User: The target is the Crp/Fnr family transcriptional regulator from Gammaproteobacteria, and the binder is a nanobody. Both chains are numbered sequentially.
Target sequence: MDAFDQLRKIFSALSGDDRNALLRYATFLHHDGDGVKSGEVVEAAAKENPQGLLRPKNERVVMAIRRLSETYPMLNHDKLLKQSADLMSAHLVSGREAAEVIDELEEIFQSHYQIYIDE
Starting nanobody sequence: EVQLVESGGGLVQPGGSLRLSCTTSTSFKGIATIGWYRQAPGKQRELVASISSLGRTKYADSMKGRFTISRDNARNTVFLEMNNLTTEDTAVYYCNALRLERDGDFKDYWGQGTQVTVSS

Modelled complex:
């Protein structure tokens, strides 16, 4: 199953509110990829820090993906998006608990951040 | 490549304790989770315990209160303290690390395993 087919399956299983959240996340990622990226010079010692966003109680998985995207605006989007979608599918299709999936999402984002720091 | 080296296995009597160690060939940077799986003869490999890059621990229900996982980042080592062992804990214990590679894909790394045998 290619990534688009997987995303379509997930989107069709979401509630209206969660669809809107996923669309805002996808729009955020797409907008950052438009030629709006400045030619800012980023030195290795001036790497961006994560934002200090707190995890809400009883957070929904889609909202966690939005929060983590906002926490780590510097991160690579393609692989992270696929990995996030796989976890969303585990929640929606395989019935994994939201809190467990959100724990794993946080670990995935942190892992990508470590690679970013070491680049 | 990341190499994982387990140690601390052996023969122990029921009710006894062992401490397993897993040392990585590289720092824990990029490792999302590291931990222990075990496989008894004729059974599927199962999670025993894991610890994430953020310090979250996870234990299989059957290890309730008996096993403790910890991590020493300075020594690139993960420990599994096993207490009140029973014959049902007899298995090969494997260290596993889930590491994010530079291409953005996760890869599992496995050690060779260490035998734990609980018998009188």
Structures and outcomes alike are computed, not measured: each verdict on binding reflects how a structure prediction model scored the interface. The first step makes two mutations in CDR1, p.Gly30Gln and p.Ala32His. What do they do?

Advisor: Predicted binding is far stronger, so both mutations enter the working design. Gly30 and Ala32 make only slight contact with the target. Afterwards, Gln30 hydrogen-bonds to the target's Asp118, while His32 packs on the target's Glu107 and Ile108 and hydrogen-bonds to its Ser111. These polar side chains probably suit a helical surface rich in polar and acidic groups. The gain outweighs some losses, including the salt bridge from the binder's Lys29 to Asp118. The two mutations arrive together, so their shares can't be separated.

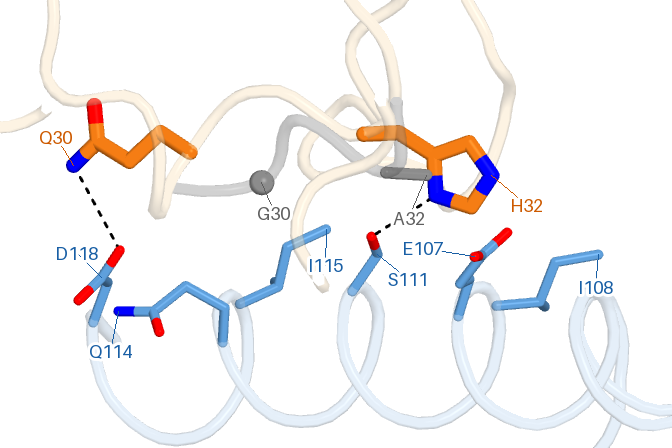
p.Gly30Gln and p.Ala32His, with old side chains in gray, new ones in orange and target residues, including Glu107, Ser111 and Asp118, in blue. Dashes in these pictures mark polar contacts in a single prediction; the description keeps to bonds found in a majority of the models.

User: Next come two neighbours in CDR3, p.Gly104Asn and p.Asp105Gly. How does that pair fare?

Advisor: It underperforms in silico by a wide margin, and the working design stays as it was. Before the change, Gly104 makes a backbone hydrogen bond to the target's Gln83, and Asp105 forms a salt bridge with the target's Lys79. The variant has no reliable predicted placement, so its own contacts can't be read. One likely factor is that glycine at 105 has no charge to offer Lys79.

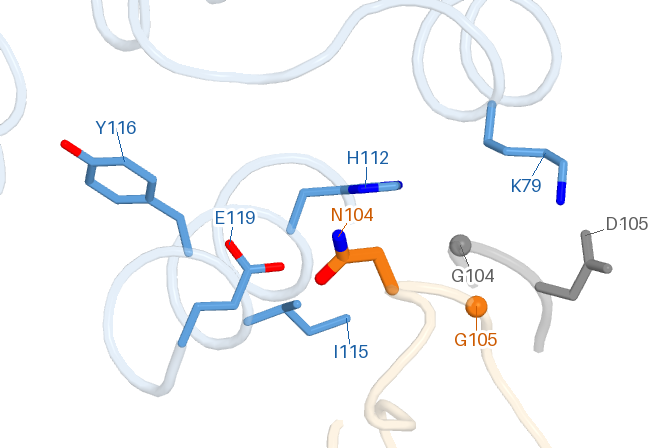
p.Gly104Asn and p.Asp105Gly laid onto the earlier design's pose, near the target's Lys79 and His112.

User: Now p.Leu100Met and p.Arg102His, also in CDR3. Does either swap matter?

Advisor: Predicted binding is essentially unchanged by the pair, and neither mutation is carried forward. Leu100 packs on the target's Ser111, His112 and Ile115, and Met100 packs on the same three. That fits the chemistry, since both side chains are nonpolar and of similar size. Arg102 only grazes the target's Ile115, Asp118 and Glu119, and His102 keeps just a light touch on Ile115.

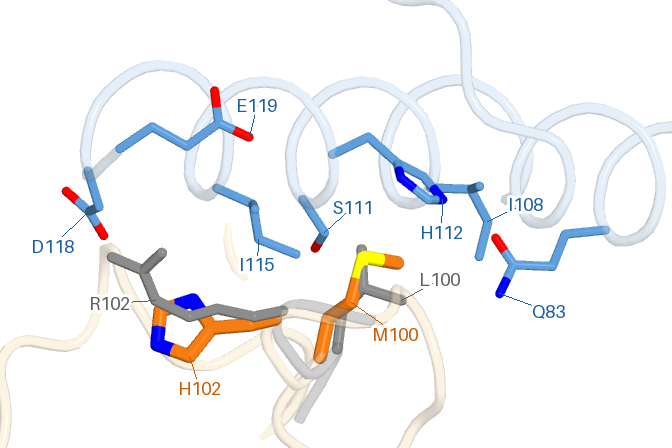
p.Leu100Met and p.Arg102His beside the target's Ser111, His112 and Ile115.

User: What if the new Gln30 in CDR1 becomes acidic, p.Gln30Asp, together with p.Arg102Gly in CDR3?

Advisor: Predicted binding is weaker, so Gln30 and Arg102 both stay. The hydrogen bond from Gln30 to the target's Asp118 gives way to Asp30 sitting close to that same acid. Two negative charges side by side probably repel. Gly102 retains only a faint contact with the target's Ile115, and its share of the loss is unknown.

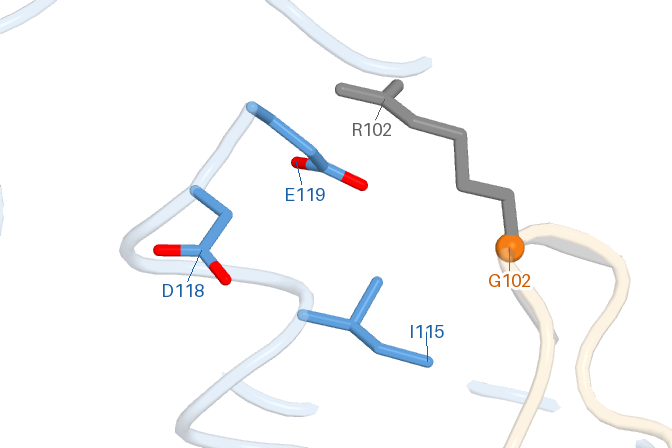
p.Arg102Gly near the target's Ile115, Asp118 and Glu119.

User: The following step keeps the positive charge in CDR2 with p.Lys58Arg and shrinks a CDR3 aromatic with p.Phe106Thr. What is the verdict?

Advisor: The modelled interface deteriorates badly, and the working design is retained. Lys58 lies near the target's Arg96, a like charge, and in the starting design it also pairs with the target's Glu100 and Glu104. Phe106 packs on the target's Gln83. The model can't place this variant with confidence, so no new contacts can be read. Threonine's smaller, more polar side chain may be a poor stand-in for phenylalanine, but the pair doesn't show which mutation does the harm.

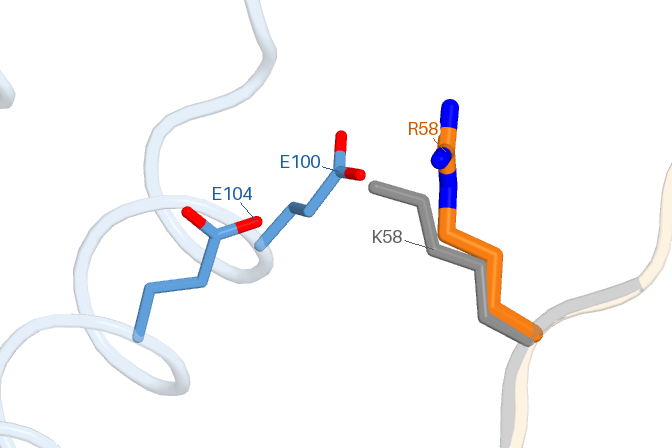
p.Lys58Arg laid onto the earlier design's pose, beside the target's Glu100 and Glu104.

User: How about two CDR3 mutations, p.Arg102Thr and p.Phe106Gln?

Advisor: Predicted binding is greatly reduced, and both mutations are dropped. Arg102 has only marginal contact with the target, whereas Phe106 packs on its Gln83. Once more the predicted placement is too uncertain to interpret. Swapping an aromatic ring for a polar amide plausibly costs packing, though the loss can't be pinned on position 106 alone.

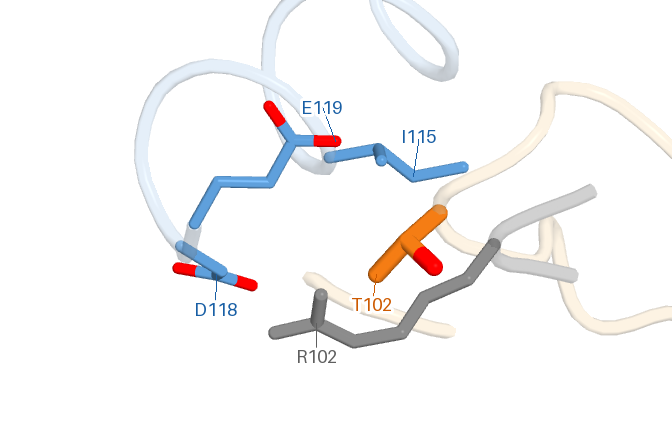
p.Arg102Thr laid onto the earlier design's pose, near the target's Ile115, Asp118 and Glu119.

User: Next are p.Gly55Asp in CDR2 and p.Leu98Arg at the start of CDR3. Each introduces a charge. What happens?

Advisor: The pair outperforms the working design in silico and becomes part of it. Neither position has a steady contact with the target, before or after, so direct contacts don't explain the gain. What does change is the binder's Arg56, which now forms a salt bridge with the target's Asp103 and hydrogen-bonds to that residue's backbone, while also lying near the target's like-charged Arg55. Whether Asp55 or Arg98 brings this about is unresolved.

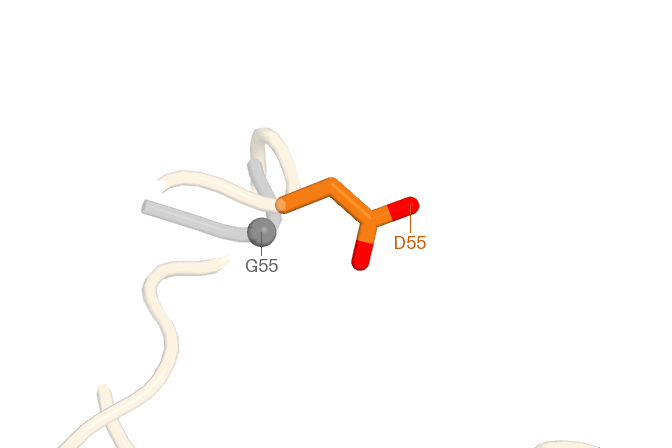
p.Gly55Asp in CDR2, with no target residue close enough to be drawn.

User: With Asp55 and Arg98 in place, CDR3 takes p.Gly104Ala and p.Phe106Tyr, both small changes. Are they tolerated?

Advisor: No, predicted binding is far weaker, and the working design is kept. Ala104 preserves the backbone hydrogen bond to the target's Gln83 and adds packing on its Lys79. Tyr106, however, only skims Gln83 and Ile108, where Phe106 packs on both. The extra hydroxyl makes tyrosine more polar, which may suit this spot less well. The binder's Leu54 also stops packing on the target's Gln110, and the two mutations remain entangled.

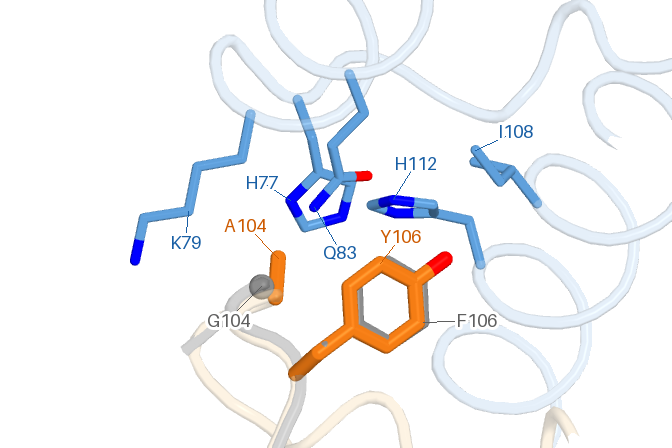
p.Gly104Ala and p.Phe106Tyr near the target's Lys79, Gln83 and Ile108.

User: Then p.Phe28Leu in CDR1 and p.Ser53Asn in CDR2. What do the predictions say?

Advisor: Predicted binding is improved, and both mutations join the working design. Residue 28 has no steady contact with the target as either Phe or Leu. Ser53 has only light contacts, but Asn53 packs on the target's Glu107 and Gln110, hydrogen-bonds to Ser111 and reaches the backbone of Glu107 with another hydrogen bond. Asparagine's larger polar side chain probably accounts for those contacts, though Leu28 could contribute indirectly. His32 also gains a hydrogen bond to the Glu107 backbone, while the binder's Asp105 no longer packs on the target's Lys79.

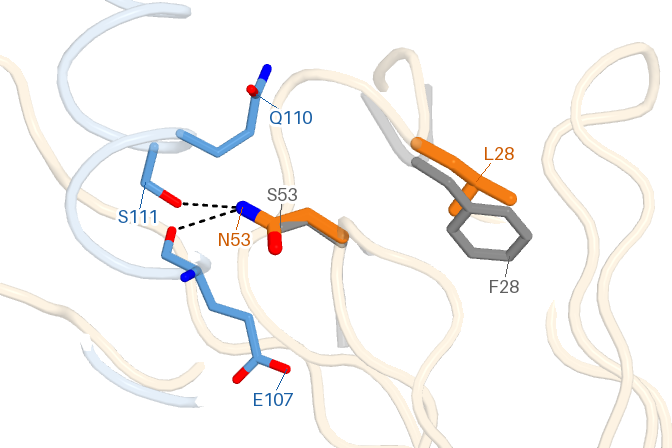
p.Ser53Asn and p.Phe28Leu, with the target's Glu107, Gln110 and Ser111.

User: Would a positive charge next door help? The step is p.Ser52Arg in CDR2 with p.Gly104Ser in CDR3.

Advisor: Predicted binding is weaker, so Ser52 and Gly104 remain. Ser52 hydrogen-bonds to the target's Glu107 and packs on it. Arg52 still packs there and replaces the hydrogen bond with a salt bridge, yet the binder's Lys58 loses its salt bridge with the target's Glu104. Ser104 keeps the backbone hydrogen bond to Gln83 and packs on Lys79. One possibility is that the new charge at 52 disturbs its surroundings, but the contacts don't settle it.

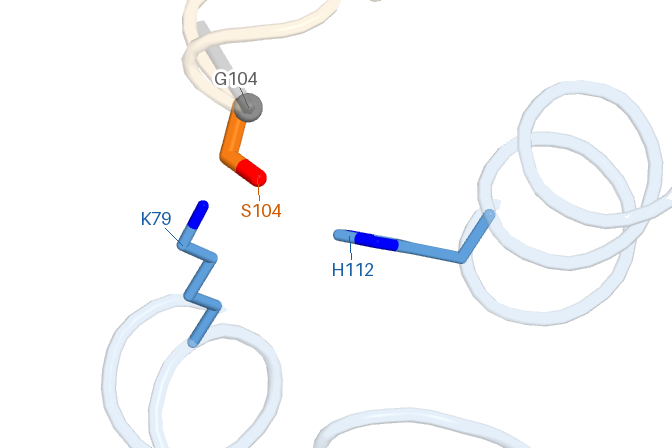
p.Gly104Ser near the target's Lys79 and His112.

User: And a bulkier CDR3, with p.Gly104Pro and p.Phe106Trp?

Advisor: The modelled interface deteriorates, and neither mutation is adopted. Pro104 packs on the target's His77, Lys79 and His112, and Trp106 packs on Gln83 and Ile108, where Phe106 currently packs on Ile108 alone. Against that, two backbone hydrogen bonds disappear: the one from residue 104 to the target's Gln83, and the one from the binder's Asp103 to Lys79. Extra packing apparently doesn't repay those losses.

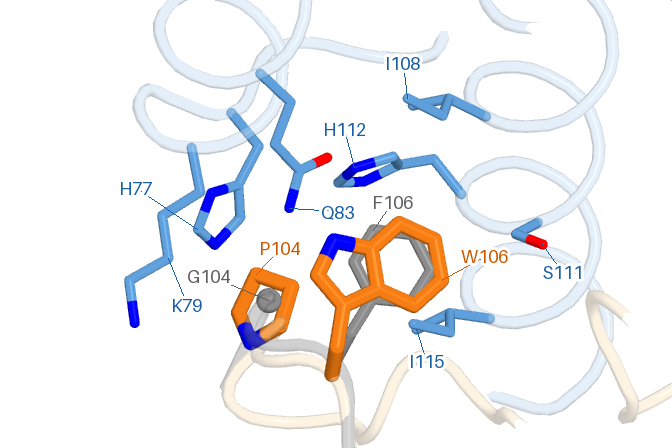
p.Gly104Pro and p.Phe106Trp among target residues including Lys79, Gln83 and Ile108.

User: Two CDR3 acids now become nonpolar, p.Glu101Val and p.Asp105Ile. What is the effect?

Advisor: The variant underperforms, and the working design carries on without it. Glu101 barely meets the target's Ile115, and Val101 does no more. Asp105 gives up its salt bridge with the target's Lys79, and Ile105 finds no steady contact in its place. Losing a negative charge opposite a lysine is a plausible cause. The binder's Asp103 also loses its backbone hydrogen bond to Lys79, although Gln30 shows a hydrogen bond to Asp118.

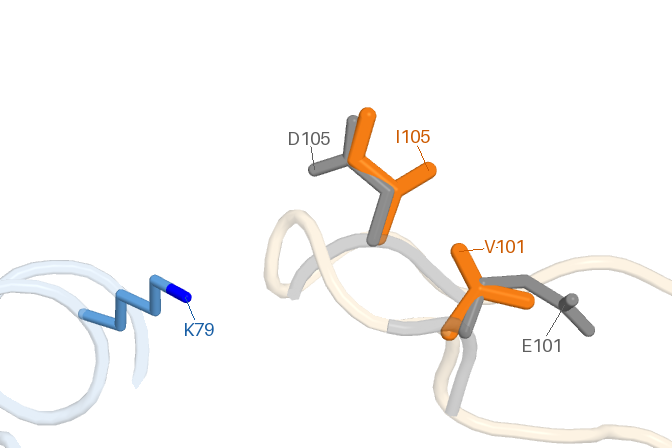
p.Glu101Val and p.Asp105Ile near the target's Lys79.

User: What happens when two earlier changes are undone or reversed, p.His32Ala in CDR1 and p.Asn53Ser in CDR2?

Advisor: Predicted binding is far weaker, and His32 and Asn53 stay. Both side chains pack on the target's Glu107 and hydrogen-bond to its backbone and to Ser111. His32 also packs on Ile108, and Asn53 on Gln110. Ala32 and Ser53 leave only light touches on Ser111 and Gln110 respectively. The shorter side chains probably can't replace those polar contacts, and the binder's Phe106 gaining packing on Ser111 doesn't compensate.

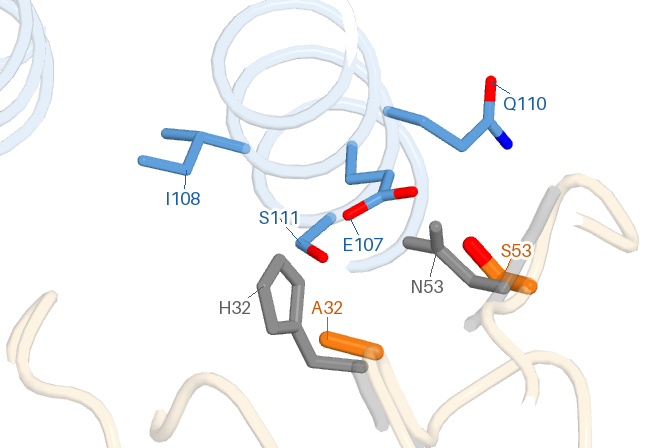
p.His32Ala and p.Asn53Ser beside the target's Glu107, Ile108, Gln110 and Ser111.

User: Next, p.Arg56Ser removes a charge from CDR2, alongside p.Gly104Ala in CDR3. How does it turn out?

Advisor: Predicted binding is reduced, and the working design holds. Arg56 forms salt bridges with the target's Asp103, Glu106 and Glu107, whereas Ser56 just grazes Glu107. Giving up a positive charge among three acids is the likeliest cost. Ala104 keeps its backbone hydrogen bond to Gln83 and packs on His77 and Lys79, but His32 loses its hydrogen bond to the Glu107 backbone.

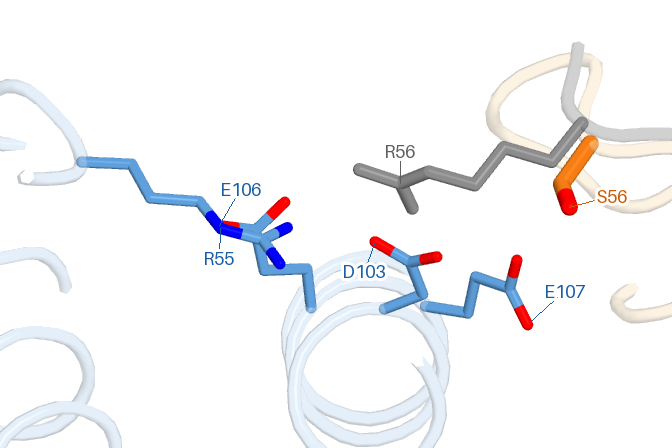
p.Arg56Ser near the target's Asp103, Glu106 and Glu107.

User: Could an aromatic serve at that position? The step is p.Arg56Tyr with p.Arg102Trp in CDR3.

Advisor: This pair also comes out weaker in the predictions, so both arginines remain. Tyr56 does engage the target, packing on Asp103 and Glu107 and hydrogen-bonding to Glu106. It carries no positive charge, though, so the salt bridges to all three acids vanish, which probably matters. Trp102 has only a slight contact with Ile115, despite its size.

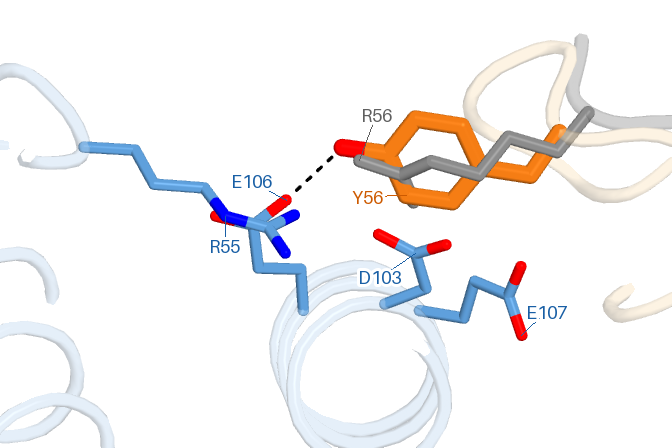
p.Arg56Tyr beside the target's Asp103, Glu106 and Glu107.

User: Now two side chains get smaller, p.Ser52Gly in CDR2 and p.Leu100Val in CDR3. Does the interface cope?

Advisor: Not fully: predicted binding is weaker, and neither mutation is kept. Gly52 has no side chain with which to keep Ser52's hydrogen bond to the target's Glu107, a plausible source of the loss. Val100 still packs on Ser111, His112 and Ile115. Elsewhere, His32 and Arg56 lose their hydrogen bonds to the backbones of the target's Glu107 and Asp103, while Gln30 gains one to Asp118 and Asp105 packs on Lys79.

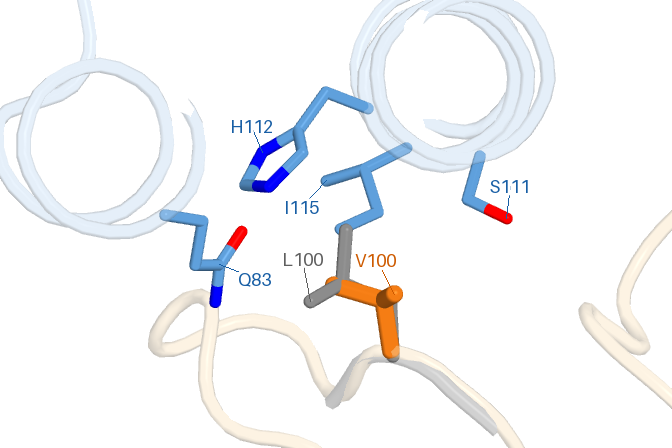
p.Leu100Val against the target's Ser111, His112 and Ile115.

User: And p.Asn53Ser in CDR2 combined with p.Asp105Leu in CDR3?

Advisor: The combination underperforms in silico, leaving the working design intact. Ser53 makes only light contact with the target's Glu107, Gln110 and Ser111, without Asn53's hydrogen bonds. Leu105 packs on Lys79 but can't form the salt bridge that Asp105 makes. Both losses are polar, and either could contribute.

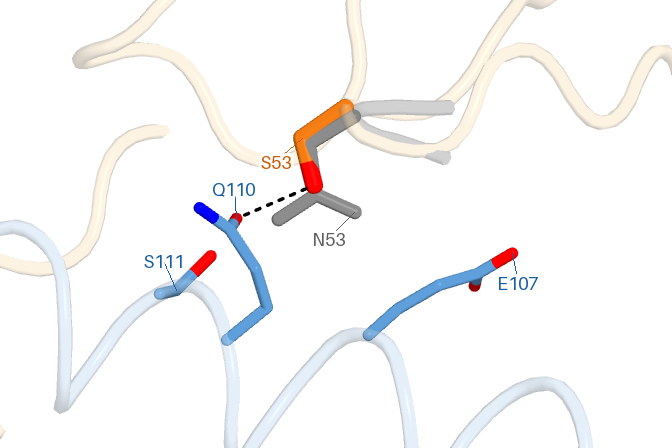
p.Asn53Ser near the target's Glu107, Gln110 and Ser111.

User: Which design stands at the end?

Advisor: The best is the working design carrying Leu28, Gln30, His32, Asn53, Asp55 and Arg98. Its predicted binding is far stronger than the starting nanobody's, with a confidently modelled interface. Whether it really binds is unknown.
Final nanobody sequence: EVQLVESGGGLVQPGGSLRLSCTTSTSLKQIHTIGWYRQAPGKQRELVASISNLDRTKYADSMKGRFTISRDNARNTVFLEMNNLTTEDTAVYYCNARRLERDGDFKDYWGQGTQVTVSS

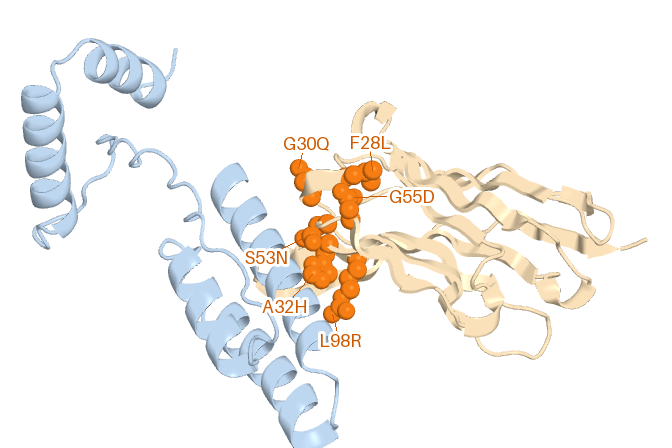
The whole final complex, with the target in pale blue, the binder in pale orange and the side chains that differ from the start as orange spheres.

User: So what does this target want from a binder?

Advisor: The predictions favor polar and positively charged side chains from CDR1 and CDR2 against the target's acidic helices. At 32 and 53, His and Asn reach Glu107 and Ser111; reverting both is heavily penalized. Position 52 favors the small, polar Ser, as both Gly and Arg appear in weaker pairs. Position 56 favors Arg, facing Asp103, Glu106 and Glu107, since neither Ser nor Tyr keeps its charge pairing. At 30, Gln looks safer than Asp, which sits near the acidic Asp118.

CDR3 needs a different mix. Position 100 wants a nonpolar side chain against Ser111, His112 and Ile115; Met appears interchangeable with Leu, while Val is less certain. Asp105 suits Lys79, and every uncharged replacement falls in a weaker pair. Phe106 is favored over Thr, Gln, Tyr and Trp, and Gly104 over every substitute tried, but all of those tests are paired with other mutations, so these preferences are provisional.

What to avoid, then, is acid near Asp118, loss of charge at 56 or 105, and changes that cost the CDR3 backbone its hydrogen bonds to Lys79 and Gln83. New contacts alone are no guarantee: Arg52, Pro104 and Trp106 all gain some, in pairs with weaker predicted binding. Nor are contacts the whole story, because Asp55 and Arg98 arrive with a predicted gain while touching nothing on the target.